# Side-chain changes in a minibinder against a RelE/ParE family toxin

The target is a type II toxin-antitoxin system RelE/ParE family toxin from Enterobacterales.

Target sequence: MFELLYHPEAAEEVEDLPGALRGKMARLLDQLEQRGNGLRYPLTRPVRDSLFELRASGSDIARTLFVFQKGKRIYILRCFVKKGDKTPPPEIELALKRLEDMTHG

Starting binder sequence: NNLSGLFKYTYEDYEEILRRARERVGDIATDDILRDVAEAVLLNLIIGEEISDEVFKSLVREAYEYFGVEYDEEKAREIERVFRELYEIIKNQ

The predicted pose of the binder on its target:
Amino acid sequence: MFELLYHPEAAEEVEDLPGALRGKMARLLDQLEQRGNGLRYPLTRPVRDSLFELRASGSDIARTLFVFQKGKRIYILRCFVKKGDKTPPPEIELALKRLEDMTHG
Amino acid sequence: NNLSGLFKYTYEDYEEILRRARERVGDIATDDILRDVAEAVLLNLIIGEEISDEVFKSLVREAYEYFGVEYDEEKAREIERVFRELYEIIKNQ
Repeated sequence: MFELLYHPEAAEEVEDLPGALRGKMARLLDQLEQRGNGLRYPLTRPVRDSLFELRASGSDIARTLFVFQKGKRIYILRCFVKKGDKTPPPEIELALKRLEDMTHG
Repeated sequence: NNLSGLFKYTYEDYEEILRRARERVGDIATDDILRDVAEAVLLNLIIGEEISDEVFKSLVREAYEYFGVEYDEEKAREIERVFRELYEIIKNQ
């Protein structure tokens, strides 16, 4: 079992997802907490640096950006609705900035 | 001390694993299987868990099952062997 550590703004973004998208994302996050690296492609996939993207199958357009850490911890950094096929670079940059905010050097 | 210093294994390592896997076993494995197993190998490296021979076998078999590909023991063993070699290369860099 993994420990999910939410950036406060990412927690709000999950809560603010529209109805059905919120339910699907909540179930995916629960699966990520239970299974960690056992939750595999295509529900998770690497995007850049150490960031991974969590997504539901089908027509789900909600995405959560997260990183795995040693000690079975996962930082939840950004939740957004995707307009295109690729994760926009600004979303990646925001997630990485939030990771810096949550981690101390 | 920034993000790059925080993570030993990154997307670049994933891409290298996947690139080499495609070269060696791309003719016997679907790309979905290769992406799945490459990600699983990277994640085990990131979280610091060792991958035993039994785990490599499970990773490959589970990929076949998830993507609905008919299990082929000879091809699966070759995929396992290749990913084991790639894991060792990345781990020891």

All structures and shifts in binding are computed, with no measurement to confirm them.

## 1. p.Tyr14Lys and p.Leu59Tyr

The binder's Tyr14 rests on target Pro46, and its Leu59 backbone hydrogen-bonds to target Arg40. The variant carrying both changes is predicted to bind less strongly than the starting sequence, which remains the working design. No reliable complex emerges, so contacts cannot explain the loss.

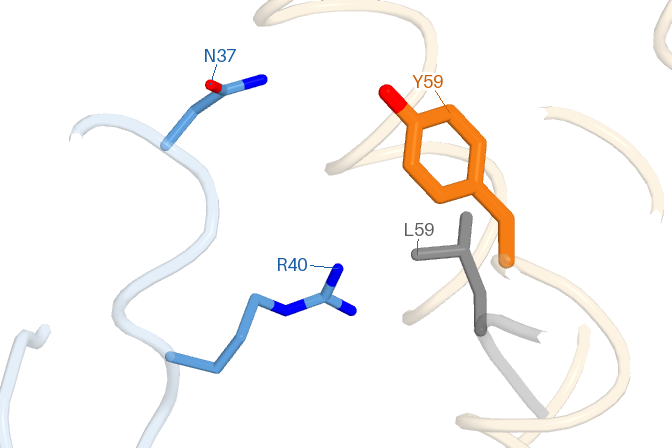
The p.Leu59Tyr change beside target Asn37 and Arg40, with the old side chain gray, the new one orange and target residues blue. Dashes in these pictures mark polar contacts in a single prediction; the text follows the consensus of the predictions, so the two can differ.

## 2. p.Leu3Ile and p.Ala40Leu

Binder Leu3 lies against target Leu96 and Glu100, while binder Ala40 grazes target Arg40. Once changed, the binder is expected to grip more loosely than the working design. Its placement is uncertain, leaving the cause open.

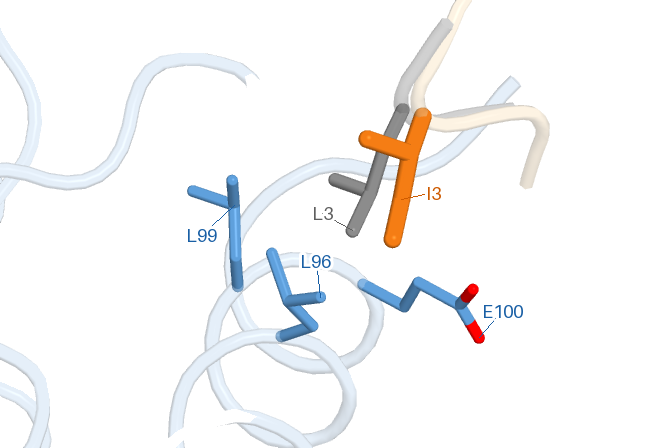
The p.Leu3Ile change beside target Leu96, Leu99 and Glu100.

## 3. p.Arg35Met and p.Glu39Gln

In binder helix 3, Arg35 touches target Tyr41; Glu39 meets target Tyr41, Pro46 and Phe52 and hydrogen-bonds to Thr44. With these changes, predicted binding is far better, and both enter the working design.

Met35 still touches target Tyr41, while Gln39 bonds to both the side chain and backbone of target Thr44. An amide can donate hydrogen bonds and is easier to bury than a carboxylate, which may explain the gain, although neither change is tested alone.

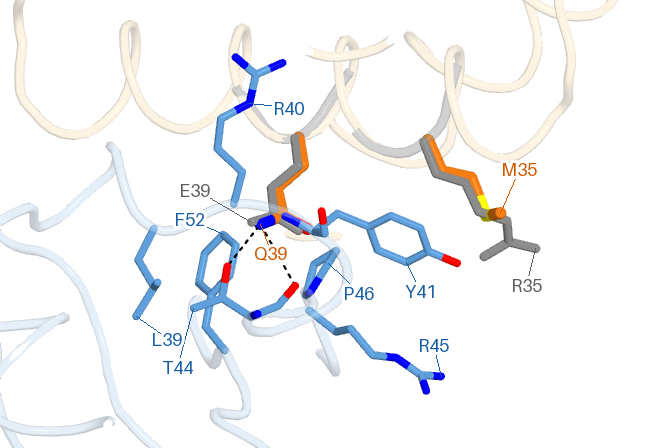
The p.Glu39Gln and p.Arg35Met changes near target Tyr41, Thr44, Pro46 and Phe52.

## 4. p.Ala40Gly and p.Leu43Gln

Binder Ala40 skims target Arg40, and binder Leu43 sits against target Asn37, Phe52 and Phe68. The pair gives a poorer predicted binder and is dropped. Gln43 keeps the aromatic contacts and hydrogen-bonds to the target backbone at Asn37 and Leu39. Flexible Gly40 may offset these bonds by destabilizing helix 3.

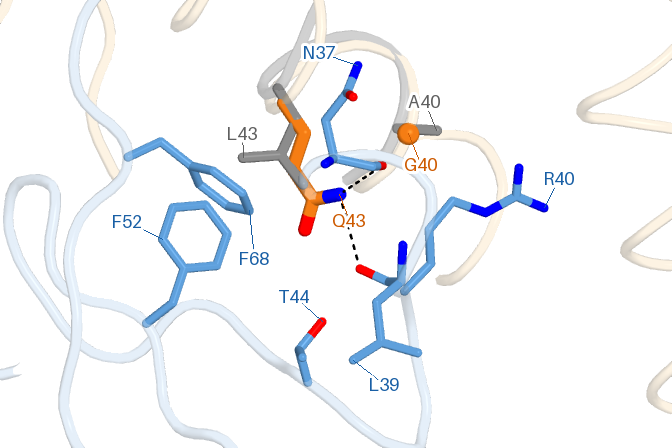
The p.Leu43Gln and p.Ala40Gly changes near target Asn37, Leu39, Arg40 and Phe52.

## 5. p.Asp36Ser and p.Asn44Asp

In binder helix 3, Asp36 forms a salt bridge with target Arg40, and Asn44 brushes target Asn37. The computed outcome is strongly negative for binding. Ser36 and Asp44 hydrogen-bond to those respective partners, but these bonds probably cannot replace the lost charge pair.

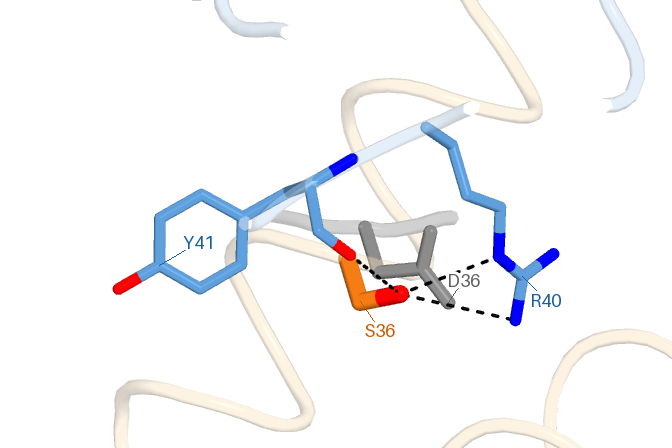
The p.Asp36Ser change beside target Arg40 and Tyr41.

## 6. p.Thr10Tyr and p.Leu43Trp

This step enlarges binder loop residue Thr10, which touches target Asp49, and binder Leu43, against target Asn37, Phe52 and Phe68. The variant is predicted to bind far less strongly than the working design. Crowding is conceivable, but no dependable structure supports it.

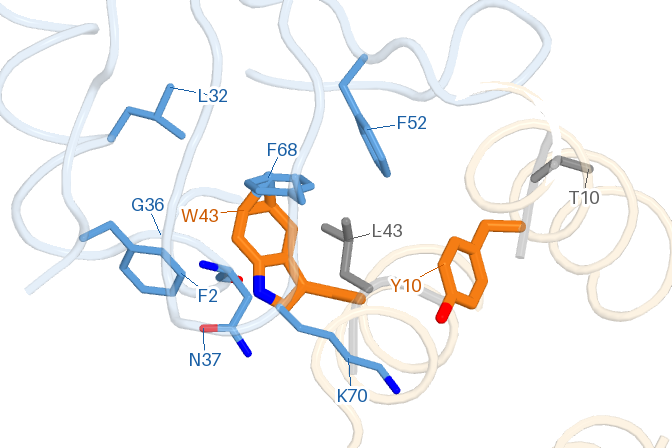
The p.Leu43Trp and p.Thr10Tyr changes, with target Asn37, Phe52 and Phe68.

## 7. p.Asp36Thr and p.Glu62Asp

Binder Asp36 and Glu62, from helices 3 and 4, both form salt bridges with target Arg40. Once they are replaced, the modelled grip is much looser. Asp62 keeps its bridge, whereas Thr36 merely touches the arginine, and binder Gln39 loses its bond to the target's Thr44 backbone. The missing charge at 36 is again a plausible cause.

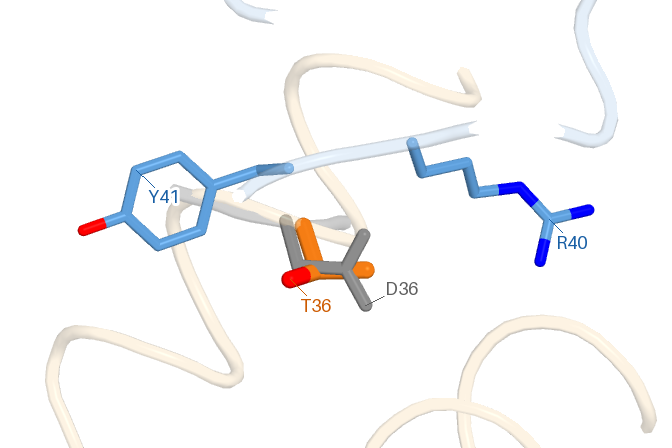
The p.Asp36Thr change beside target Arg40 and Tyr41.

## 8. p.Tyr11Trp and p.Gln39Met

Binder Tyr11 lies along target Pro46 to Asp49, and binder Gln39 hydrogen-bonds to target Thr44. If both changes are made, binding is expected to be far poorer. The complex cannot be modelled with confidence, though methionine lacks the amide those bonds use.

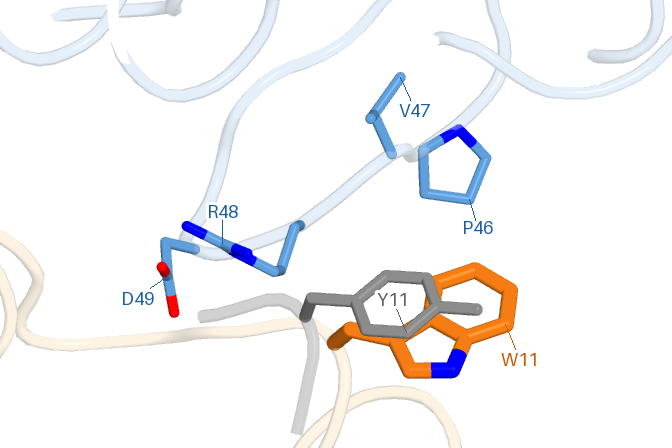
The p.Tyr11Trp change beside target Pro46, Val47, Arg48 and Asp49.

## 9. p.Glu49Asp and p.Glu62Trp

Binder Glu49, in a loop, pairs with target Lys72, as binder Glu62 does with target Arg40. These changes give a much poorer predicted binder. The shorter Asp49 has no lasting partner, and Trp62 only leans on the arginine. Losing the salt bridges probably outweighs any packing by tryptophan.

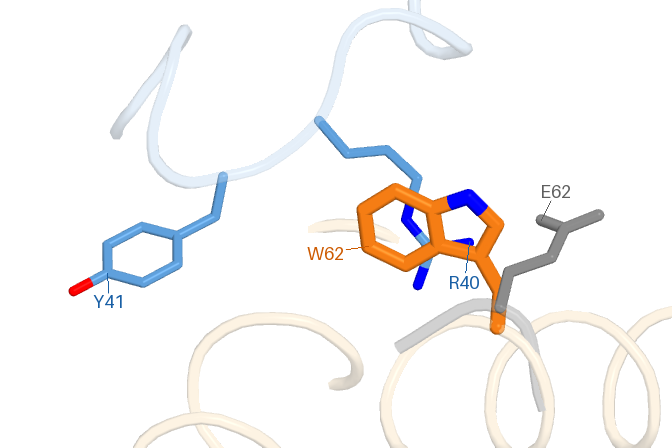
The p.Glu62Trp change beside target Arg40 and Tyr41.

## 10. p.Glu62Gln and p.Phe67Leu

In binder helix 4, Glu62 pairs with target Arg40, and Phe67 covers target Tyr41 and Pro42. Against the working design, the computed outcome is negative. Gln62 substitutes a neutral hydrogen bond for the salt bridge, and Leu67 misses the proline; either could contribute.

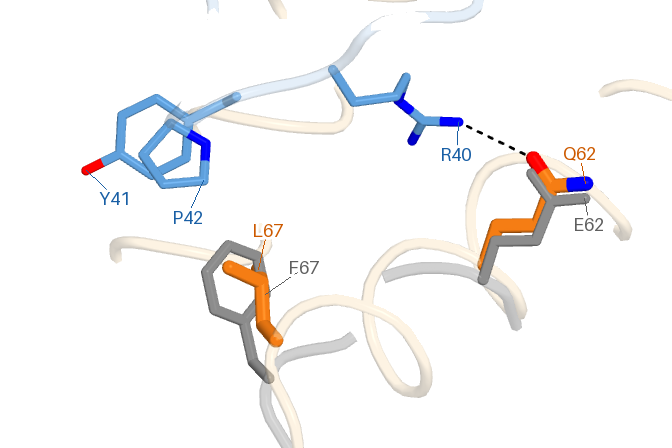
The p.Phe67Leu and p.Glu62Gln changes near target Arg40, Tyr41 and Pro42.

## 11. p.Leu43Trp and p.Glu49Thr

Binder Leu43 meets target Asn37, Phe52 and Phe68, while binder Glu49 bridges to target Lys72. The variant is predicted to bind much less strongly. Trp43 additionally reaches target Gly36, Leu39, Thr44 and Phe66, and Thr49 makes no stable contact. The wider contact may reflect an oversized ring, or simply fail to repay the lost bridge.

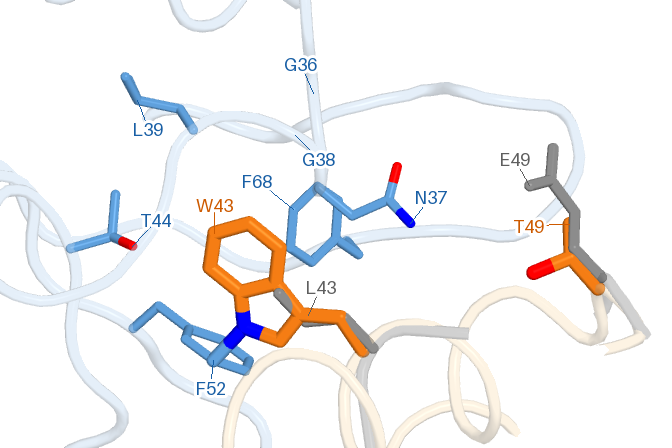
The p.Leu43Trp and p.Glu49Thr changes, with target Asn37, Thr44, Phe52 and Phe68.

## 12. p.Gln39Met and p.Leu59Arg

Binder Gln39 bonds to target Thr44, and binder Leu59, in helix 4, adjoins target Arg40. Once changed, the binder is expected to grip far more loosely. Met39 fills the site without hydrogen bonds, while Arg59 bonds to the target's Asn37 backbone but brings positive charge near Arg40. Both lost bonding and repulsion may matter.

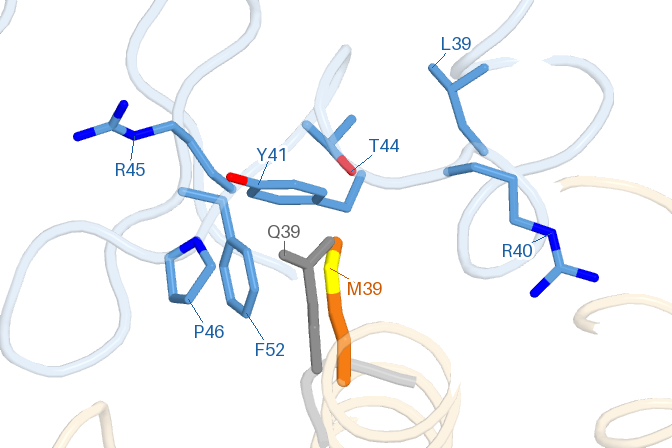
The p.Gln39Met change beside target Thr44, Pro46 and Phe52.

## 13. p.Asp36Ala and p.Asn44Leu

Binder Asp36 pairs with target Arg40 and touches Tyr41; binder Asn44 scarcely reaches target Asn37. With these changes, predicted binding is far poorer. Ala36 retains only the tyrosine contact, and Leu44 finds no consistent partner. Every variant lacking Asp36 loses heavily, suggesting that its charge matters, although each carries another change.

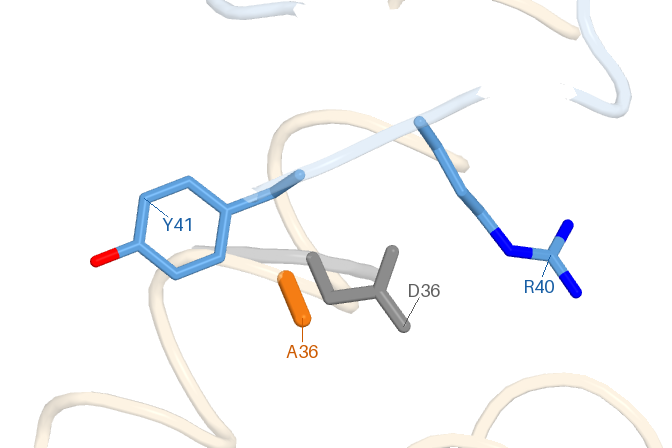
The p.Asp36Ala change beside target Arg40 and Tyr41.

## 14. p.Leu3Glu and p.Gln39His

In the working design, Leu3 touches target Leu99 and Glu100, and Gln39 bonds to target Thr44. The pair yields a much poorer predicted binder. Without a trustworthy complex, repulsion from target Glu100 and a poor histidine fit remain conjectures.

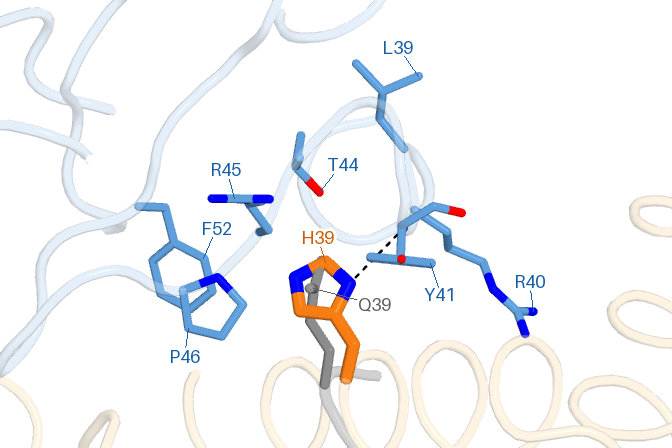
The p.Gln39His change beside target Tyr41, Thr44, Pro46 and Phe52.

## 15. p.Glu16Arg and p.Tyr66Glu

Binder Glu16 has no regular target contact, whereas binder Tyr66 rests on target Pro42. The computed outcome is roughly flat, and the working design stands. Arg16 is likewise unengaged, and Glu66 only grazes target Tyr41 and Pro42, suggesting that the ring at 66 is dispensable.

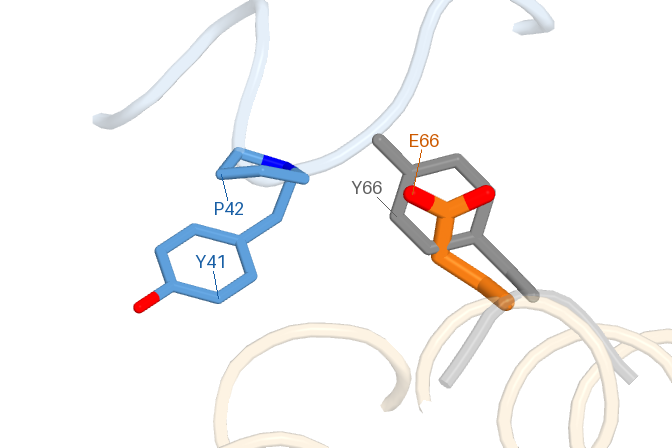
The p.Tyr66Glu change beside target Tyr41 and Pro42.

## 16. p.Leu42Tyr and p.Leu43Gln

In binder helix 3, Leu42 just reaches target Phe52, and Leu43 contacts target Asn37, Phe52 and Phe68. The variant is predicted to bind more strongly and becomes the working design.

Tyr42 settles against target Pro46 and Phe52, while Gln43 hydrogen-bonds to target Thr44 and the backbone of Asn37 and Leu39. Because Gln43 fares worse alongside Gly40 in step 4, its companion appears important, perhaps through fuller aromatic packing here.

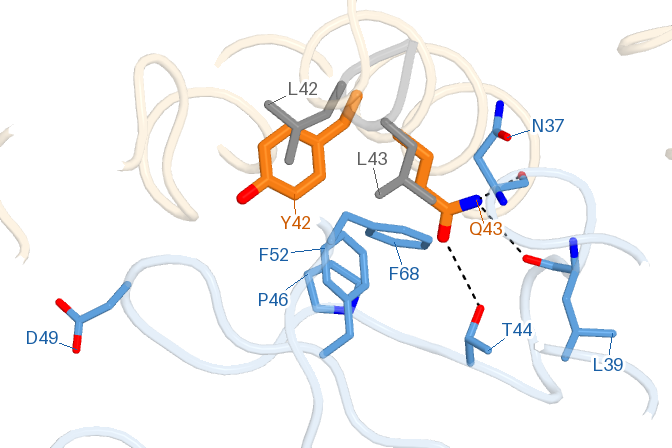
The p.Leu43Gln and p.Leu42Tyr changes near target Asn37, Leu39, Thr44, Pro46 and Phe52.

## 17. p.Asn2His and p.Tyr11Ile

Asn2, in binder helix 1, hydrogen-bonds to target Glu100; Tyr11, in helix 2, lines target Pro46 to Asp49. Once both are changed, the modelled grip is tighter, and they are kept.

His2 bonds to target Thr103. Ile11 preserves the packing from target Pro46 to Arg48 and the backbone bond to Asp49, while binder Phe7 gains contact with target Asp49 and Leu96. The smaller isoleucine may let the neighbouring loop settle, but the changes' contributions are not separated.

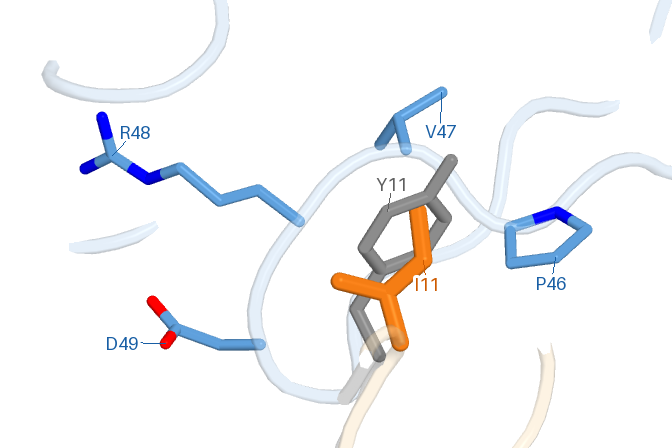
The p.Tyr11Ile change beside target Pro46, Val47, Arg48 and Asp49.

## The resulting design and the target's preferences

The best design combines p.Asn2His, p.Tyr11Ile, p.Arg35Met, p.Glu39Gln, p.Leu42Tyr and p.Leu43Gln. Its interface is confidently modelled, and its predicted binding is far better than at the start.

Final binder sequence: NHLSGLFKYTIEDYEEILRRARERVGDIATDDILMDVAQAVYQNLIIGEEISDEVFKSLVREAYEYFGVEYDEEKAREIERVFRELYEIIKNQ

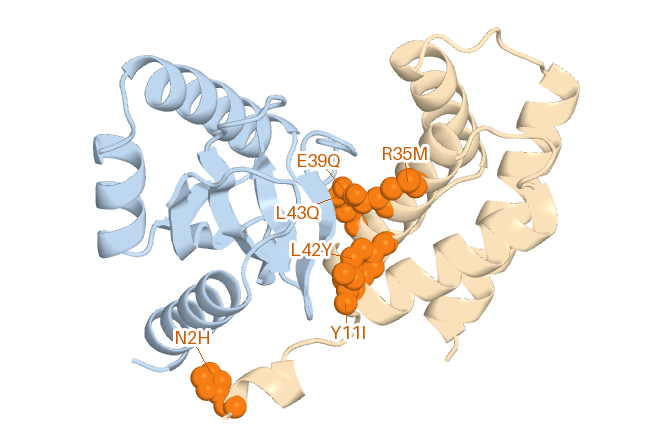
The final complex, with the target pale blue, the binder pale orange and changed side chains as orange spheres.

The predictions favor an interface centred on binder helix 3. Glutamines at 39 and 43 bond to target Thr44 and nearby backbone, flanked by Met35 on target Tyr41 and an aromatic Tyr42 over target Pro46 and Phe52. They also favor acidic Asp36 and Glu62 on the binder around target Arg40. Further out, hydrophobic binder residues Leu3 and Phe7 meet target Leu96 and Leu99, polar His2 reaches target Thr103, and Ile11 follows the target strand.

Since all changes come in pairs, individual preferences are inferred. The predictions argue against neutralizing binder positions 36 or 62, replacing Gln39 with methionine or histidine, placing tryptophan at 43, or adding positive charge beside target Arg40.